# Editing a minibinder against ribosomal protein bL28

The target is large ribosomal subunit protein bL28.

Target sequence: MSRRCELTGIGPMVGHNVSHSNIKTKRRFLPALSPATLQSESLGQSFKLRISNAALRTLDFKGGLDTFLLGAKDEQLSPRALKIKAQVKAKAKAAAQAA

Starting binder sequence: SSEEEEAEMERFVEILAEFIKKLKDKGILTKEQIRAILENDIEKADEIIKSDPELSERLGDAYTINVLTAAIVFAELKERNPEEFEEILEELEQ

The two are predicted to dock like this:
């Protein structure tokens, strides 16, 4: 669990790696993930998730956490991301009803 | 440190390469698309995906994030080690 991106689930795969010019042996790899703080603007709240810096840059490029969660397929999200998505959806529904 | 960052990048390159290979094996990405996406910056990679509605739908937003993240990481790899970048790309195209 902790070896996978908590946003998209990217992580080490079982089996052989893509072959390289001898940099690697056949050992388990730790993903290049670290704790990061993701800001949800709709919730006014931050969440700590394990995610790569590159994925964080990609998320910002694509419009941020809320936009991503609302557009993502549920089956492609980690359990933690799904919980955040539920909160973002509930906030968006409440805002639409108050208008 | 610089050594620790390079080791982490190499491990992440392998993870992303395996993900891209899986998409190729599933027929979601062609070898031409893989080269175009990974040889270019994130803006061009995003344009390639957005301009192909079938690809966009098959990926969905989460896999799109992973593919664009690969474009960022492979751009760094290409700058640091162009020979390794090309070796990996050729393997992905097989």

All structures and binding effects described here are computed estimates that still need testing at the bench.

## T69M

Predicted affinity following T69M turns out far lower, so the starting design remains the baseline. Thr69, on binder helix 5, sits against Ala54 and Ala55 of a target helix and hydrogen-bonds to target Thr58. Methionine is longer and has no hydroxyl, so it probably suits neither the space nor the polar partner. This variant cannot be placed reliably on the target, however, leaving no new contacts to check that reading against.

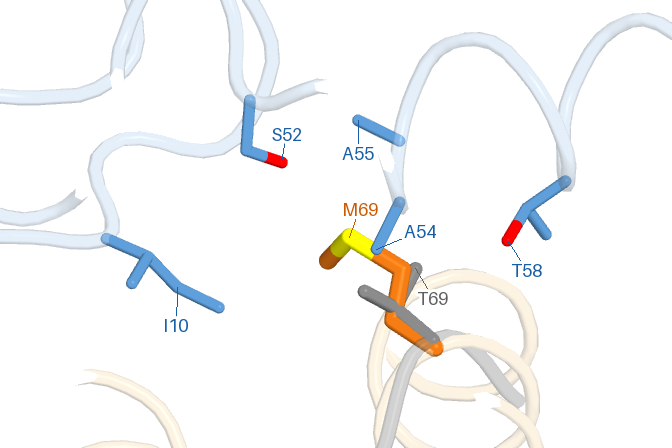
T69M is shown with the old side chain in gray, the new one in orange, and target Ile10, Ser52, Ala54, Ala55 and Thr58 in blue. Here and below, any dashes link polar atoms that lie close in one sampled model; the discussion ignores those that don't recur across predictions.

## I65L

Following I65L, the modelled complex shows improved binding, and the edit enters the baseline. On binder helix 5, Ile65 touches target Thr8, Thr58, Lys62 and Phe68. Leucine keeps Thr58 and Phe68 but exchanges the others for target Leu59. The volume is the same, so I suspect that moving the branch one carbon outward lets the side chain settle into more hydrophobic surroundings.

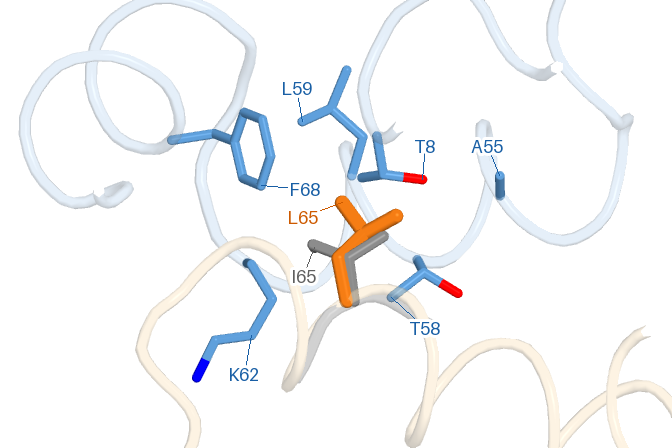
I65L is shown among target Thr8, Ala55, Thr58, Leu59, Lys62 and Phe68.

## L65T

The prediction is that L65T weakens binding greatly, so Leu65 stays. Threonine still meets target Thr58 and Phe68 but no longer reaches Leu59. The binder also shifts, losing some packing elsewhere and bringing its Lys50 near the like charge of target Lys62. A short, polar side chain seems a poor filler for this hydrophobic site.

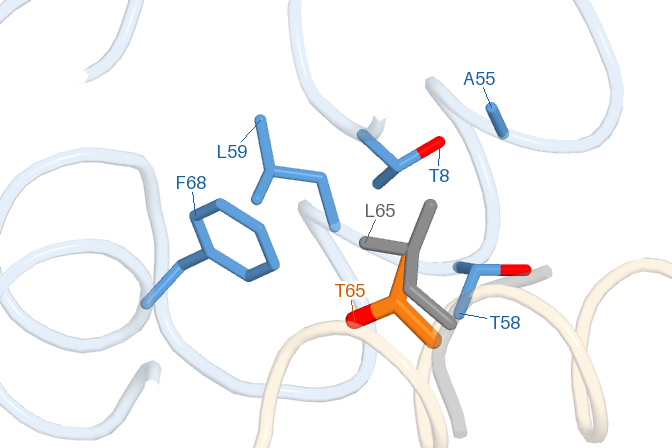
L65T is shown with target Thr8, Ala55, Thr58, Leu59 and Phe68.

## N66Y

With N66Y in place, the binder is predicted to fall far below the baseline, and Asn66 is kept. This helix 5 asparagine hydrogen-bonds to target Thr8 and lies against both Thr8 and Ile10. Tyrosine extends the packing to target Cys5 and Ala55, but the hydrogen bond disappears, and binder Ile15 loses its hold on target Ile10, Gly11 and Pro12. The ring may be wedging that loop away from the binder's first helix.

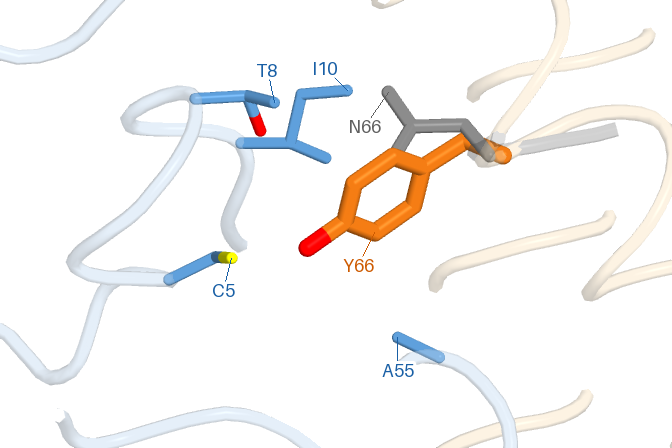
N66Y is shown beside target Cys5, Thr8, Ile10 and Ala55.

## A62W

If A62W is applied, binding is expected to drop sharply, so the edit is set aside. Ala62 on binder helix 5 tucks its methyl group against target Phe68 and Gln76. The tryptophan variant yields no trustworthy arrangement of the complex. The likeliest explanation is that the surfaces approach too closely here to admit an indole ring.

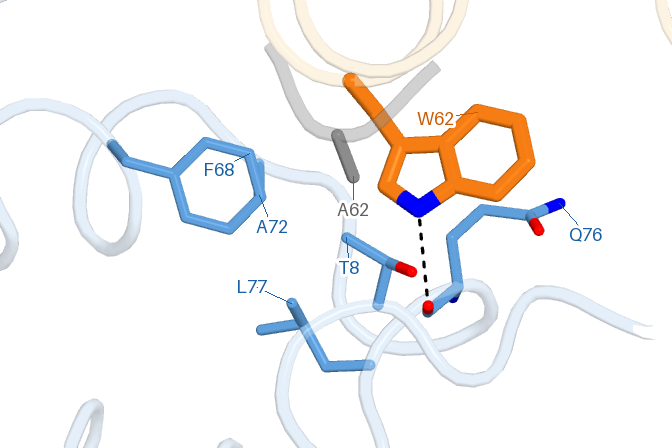
A62W is shown with target Thr8, Phe68, Ala72, Gln76 and Leu77.

## E10Y

Computed affinity following E10Y comes out lower, and the baseline keeps Glu10. That glutamate, on binder helix 1, has no persistent partner on the target, whereas tyrosine reaches target Ile23. The contacts do not explain the loss, but evidently touching more of the target is no guarantee of improvement.

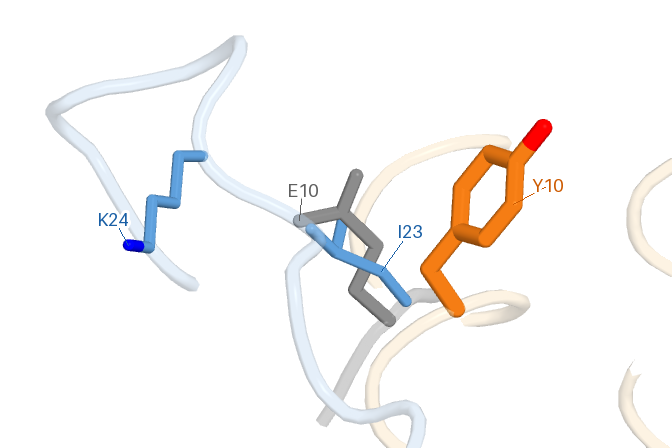
E10Y is shown near target Ile23 and Lys24.

## F12L

Following F12L, the complex shows essentially unchanged predicted binding, and the edit is not carried forward. Phe12 on binder helix 1 rests against target Ser52. Leucine keeps that contact and adds target Ala32, while binder Arg11 slips off target Phe29. The aromatic ring appears to offer little that a smaller hydrophobic group cannot supply.

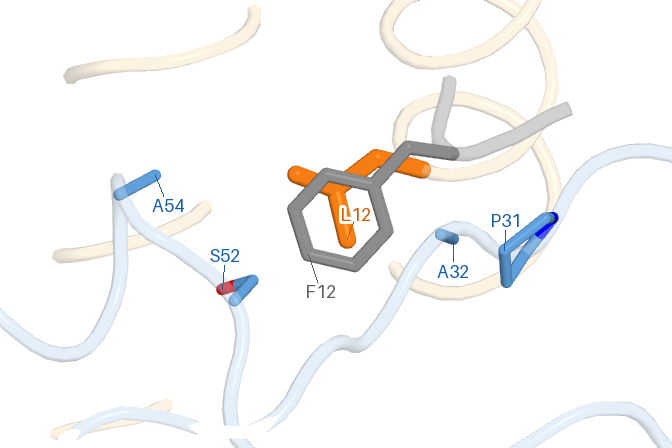
F12L is shown with target Pro31, Ala32, Ser52 and Ala54.

## R11H

The expectation is that R11H leaves binding about where it was, so Arg11 remains. From binder helix 1, the arginine lies against target Phe29 and hydrogen-bonds to the backbone of target Leu30. Histidine instead touches target Arg27 and Leu30, and binder Glu8 loses contact with target Ala32. Either the new packing compensates, or the original hydrogen bond contributes little.

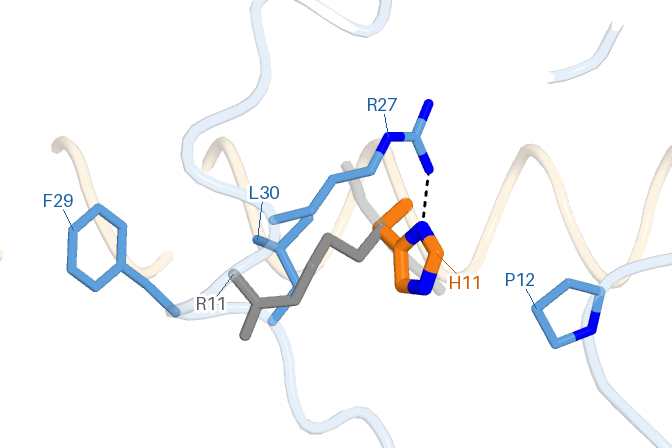
R11H is shown alongside target Pro12, Arg27, Phe29 and Leu30.

## D46E

With D46E in place, the modelled binder underperforms the baseline by a wide margin, and Asp46 is retained. On binder helix 3, this aspartate leans on target Phe61 and forms a salt bridge with target Lys62. Glutamate keeps the Phe61 contact but loses the bridge. Binder Ala62 and Thr69 also part from target Phe68 and Ala55, respectively. With the charge unchanged, the extra methylene presumably carries the carboxylate out of position.

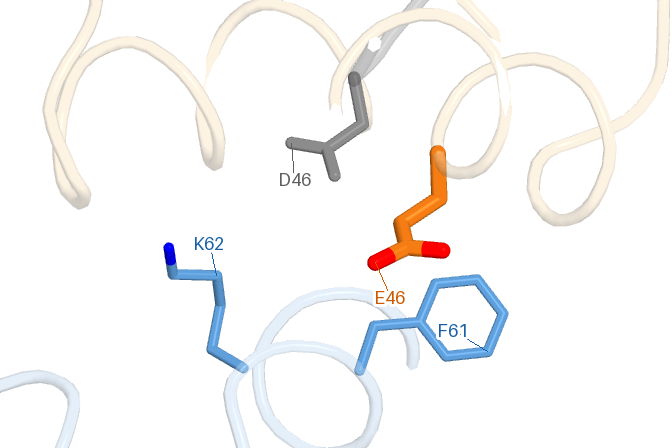
D46E is shown next to target Phe61 and Lys62.

## F12E

If F12E is applied, predicted binding goes up, and Glu12 joins Leu65 in the baseline. Where phenylalanine simply touches target Ser52, glutamate forms a hydrogen bond with it. A carboxylate is a natural acceptor for a serine hydroxyl. Since leucine and phenylalanine fare alike here, the gain plausibly comes from giving a polar target residue a polar partner.

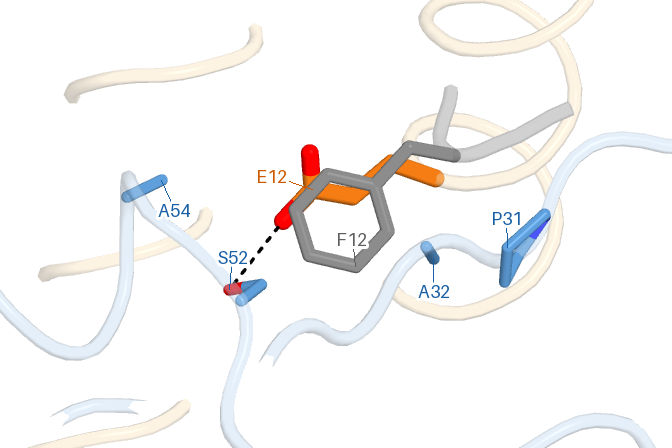
F12E is shown with target Pro31, Ala32, Ser52 and Ala54.

## D61N

Modelled affinity following D61N turns out higher, so Asn61 is carried forward too. Asp61, on binder helix 5, contacts target Gly71 and Ala72 and shares a main-chain hydrogen bond with Gly71. Asparagine preserves all this, adds packing against target Phe68, and hydrogen-bonds to the backbone of target Thr67 and Phe68. Its amide can donate to carbonyl oxygens, which a charged aspartate cannot, and that probably accounts for the gain.

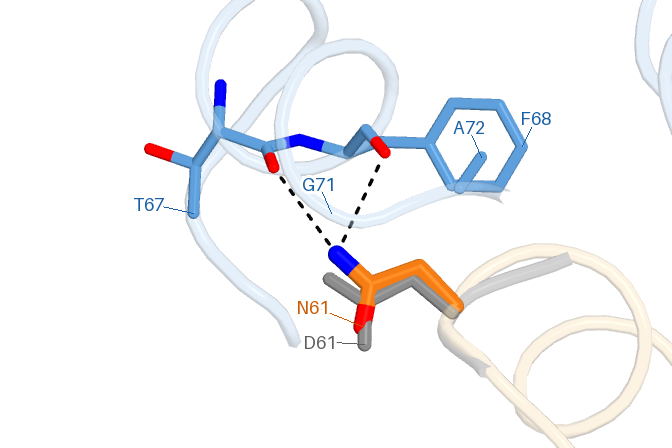
D61N is shown among target Thr67, Phe68, Gly71 and Ala72.

## L65I

Following L65I, the computed complex shows severely impaired binding, and leucine keeps its place. Restoring the starting isoleucine brings back the contacts with target Thr8 and Lys62 at the expense of target Leu59. The preference for leucine therefore holds with binder Glu12 and Asn61 present. Isoleucine and threonine both branch at the beta carbon and both miss Leu59, which suggests that reaching it matters.

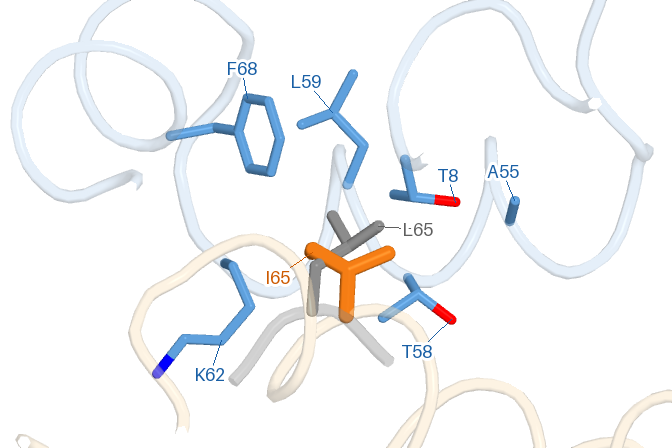
L65I is shown with target Thr8, Ala55, Thr58, Leu59, Lys62 and Phe68.

## E57Q

The prediction is that E57Q makes little difference to binding, and the baseline retains Glu57. This residue on binder helix 4 hydrogen-bonds to target Lys73 through its backbone, and glutamine does the same. A main-chain interaction need not depend on side-chain charge, which would explain the tolerance.

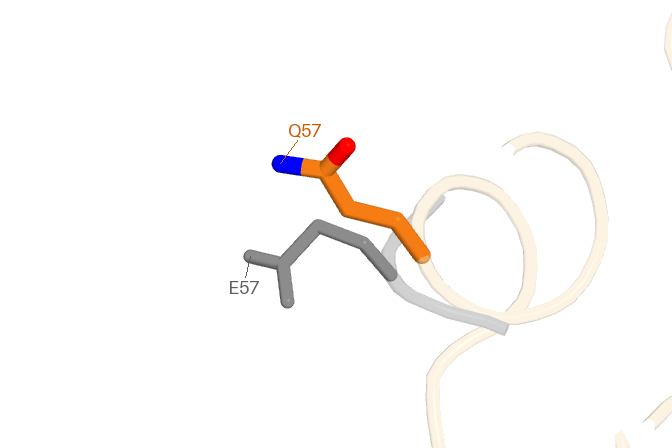
E57Q is shown with no target residue near enough to be drawn.

## I15L

With I15L in place, the binder is expected to underperform the baseline, so Ile15 stays. From binder helix 1, isoleucine covers Ile10, Gly11 and Pro12 of a target loop. Leucine holds on to Gly11 and Pro12 but trades Ile10 for target Pro31, apparently a poor exchange. The preference is the reverse of that at binder position 65, so these isomers have to be judged site by site.

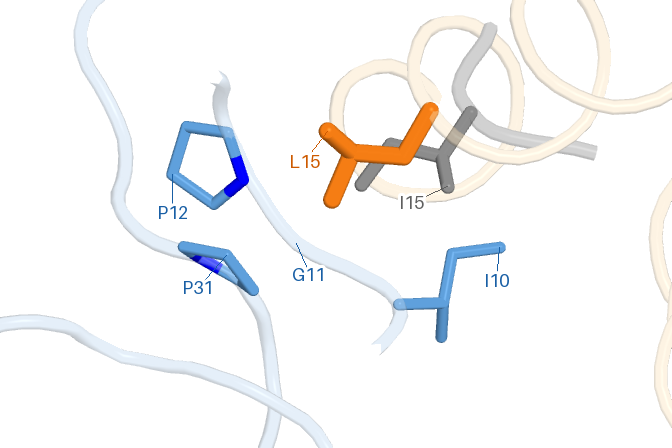
I15L is shown against target Ile10, Gly11, Pro12 and Pro31.

## I15Y

If I15Y is applied, computed binding falls steeply, and Ile15 is again retained. Tyrosine leaves target Ile10 and Pro12, hydrogen-bonds to the backbone of target Gly11, and spreads over target Met13, Phe29, Leu30 and Pro31. Helix 1 gains other contacts too, including a salt bridge from binder Glu14 to target Arg27.

On helix 5, however, binder Asn66 lets go of target Thr8, and binder Asn61 loses its main-chain bond with target Gly71. I read this as the counterpart of N66Y: a large ring on either helix finds new partners while loosening the other helix's grip.

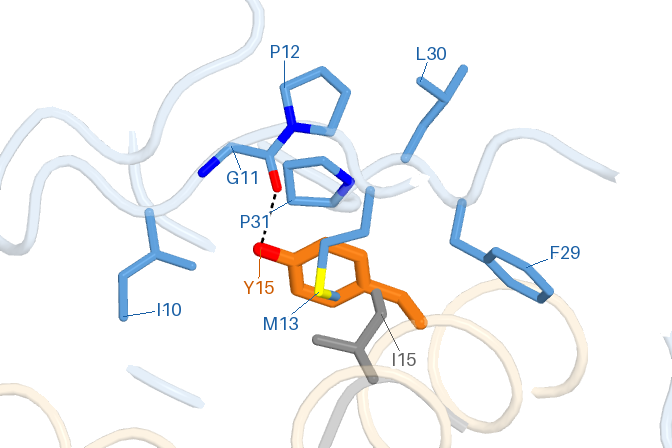
I15Y is shown with target Ile10, Gly11, Pro12, Met13, Phe29, Leu30 and Pro31.

## A62F

Predicted affinity following A62F comes out much lower, leaving Ala62 in the baseline. Phenylalanine keeps alanine's contact with target Gln76 but meets target Thr8 in place of Phe68. The binder moves, breaking the backbone hydrogen bonds from its Glu57 and Arg58 to target Lys73 and from its Leu59 to target Gln76. Together with the tryptophan variant, this argues that there is too little room here for a ring.

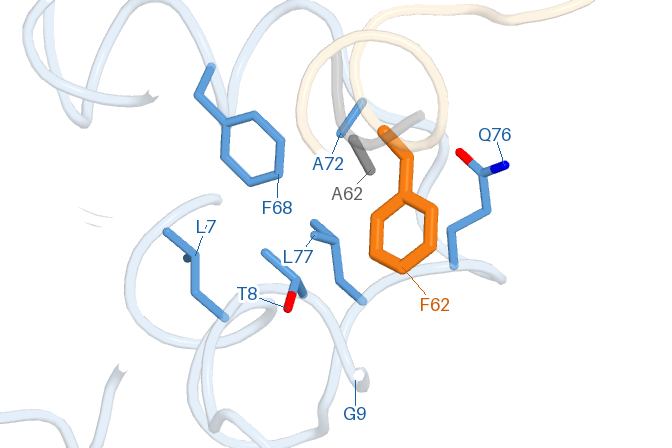
A62F is shown among target Leu7, Thr8, Gly9, Phe68, Ala72, Gln76 and Leu77.

## L59Q

Following L59Q, the modelled complex shows weaker binding, so Leu59 is kept. Either residue at this position on binder helix 4 makes a backbone hydrogen bond to target Gln76. The differences lie elsewhere: binder Glu57 loses its bond to target Lys73, and binder Lys50 approaches the similarly charged target Lys62. Leucine may help hold this part of the binder in shape, although the evidence is indirect.

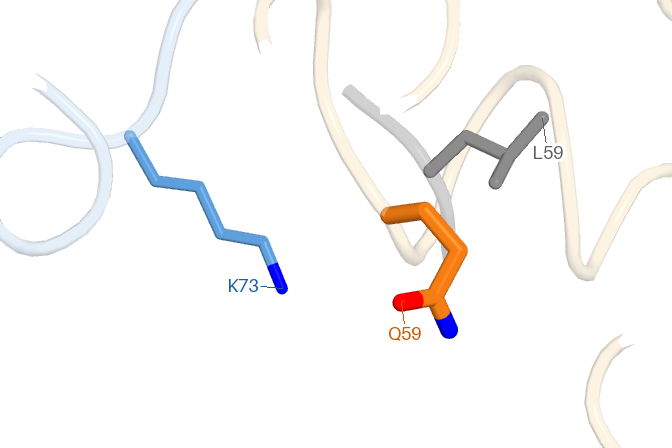
L59Q is shown near target Lys73.

## E43T

The expectation is that E43T leaves binding roughly unchanged, and the baseline keeps Glu43. On binder helix 3, glutamate lies against target Phe61, which threonine only grazes. That contact seems dispensable, perhaps because binder Ile42 and Asp46 also cover the ring.

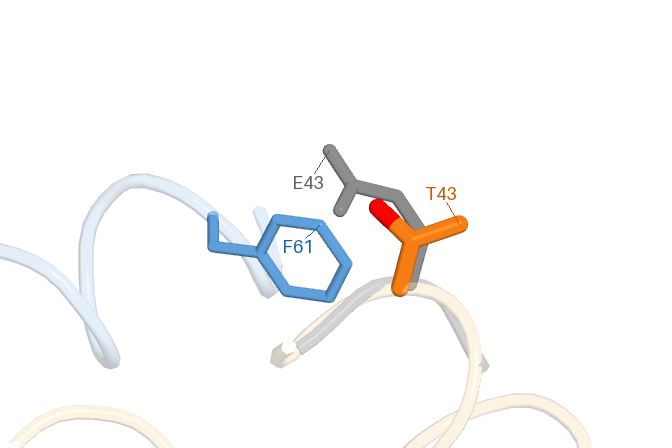
E43T is shown beside target Phe61.

## The final design: F12E, D61N and I65L

The best design carries F12E, D61N and I65L. It is predicted to bind far better than the starting design, and its interface is modelled with confidence.

Final binder sequence: SSEEEEAEMEREVEILAEFIKKLKDKGILTKEQIRAILENDIEKADEIIKSDPELSERLGNAYTLNVLTAAIVFAELKERNPEEFEEILEELEQ

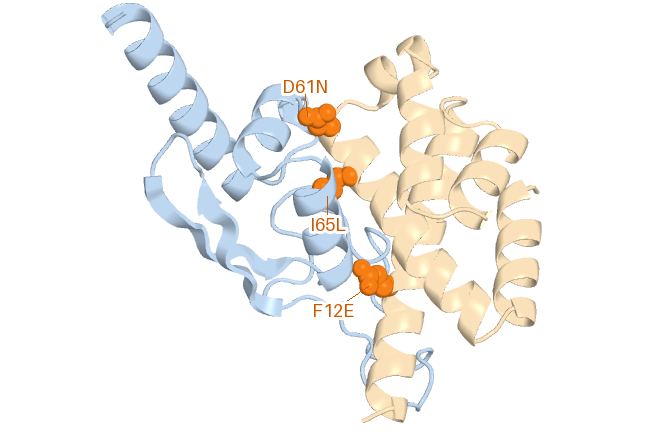
The whole final complex is shown with the target in pale blue, the binder in pale orange, and the side chains changed by F12E, D61N and I65L as orange spheres.

## What this target wants from a binder

The predictions favor an interface built around binder helix 5. Position 65 does best with a leucine that reaches target Leu59, and position 61 with an asparagine that donates hydrogen bonds to the target backbone at Thr67 and Phe68. Around them, compact side chains are preferred: Ala62 against target Phe68 and Gln76, Asn66 bonded to target Thr8, and Thr69 bonded to target Thr58.

Beyond that helix, the favored binder has Ile15 on the target loop from Ile10 to Pro12, Glu12 hydrogen-bonded to target Ser52, and Asp46 paired with target Lys62. Helix 4 meets target Lys73 and Gln76 through its backbone, with leucine preferred to glutamine at binder position 59. Binder positions 11, 43 and 57 each tolerate the substitution tried there, without benefit.

The predictions argue against aromatic rings at binder positions 10, 15, 62 and 66, methionine at 69, and isoleucine or threonine at 65. Even conservative swaps, such as glutamate at 46 or leucine at 15, are disfavored. What they reward is a side chain whose shape and hydrogen bonding suit its immediate partners while leaving the neighboring helices seated on the target.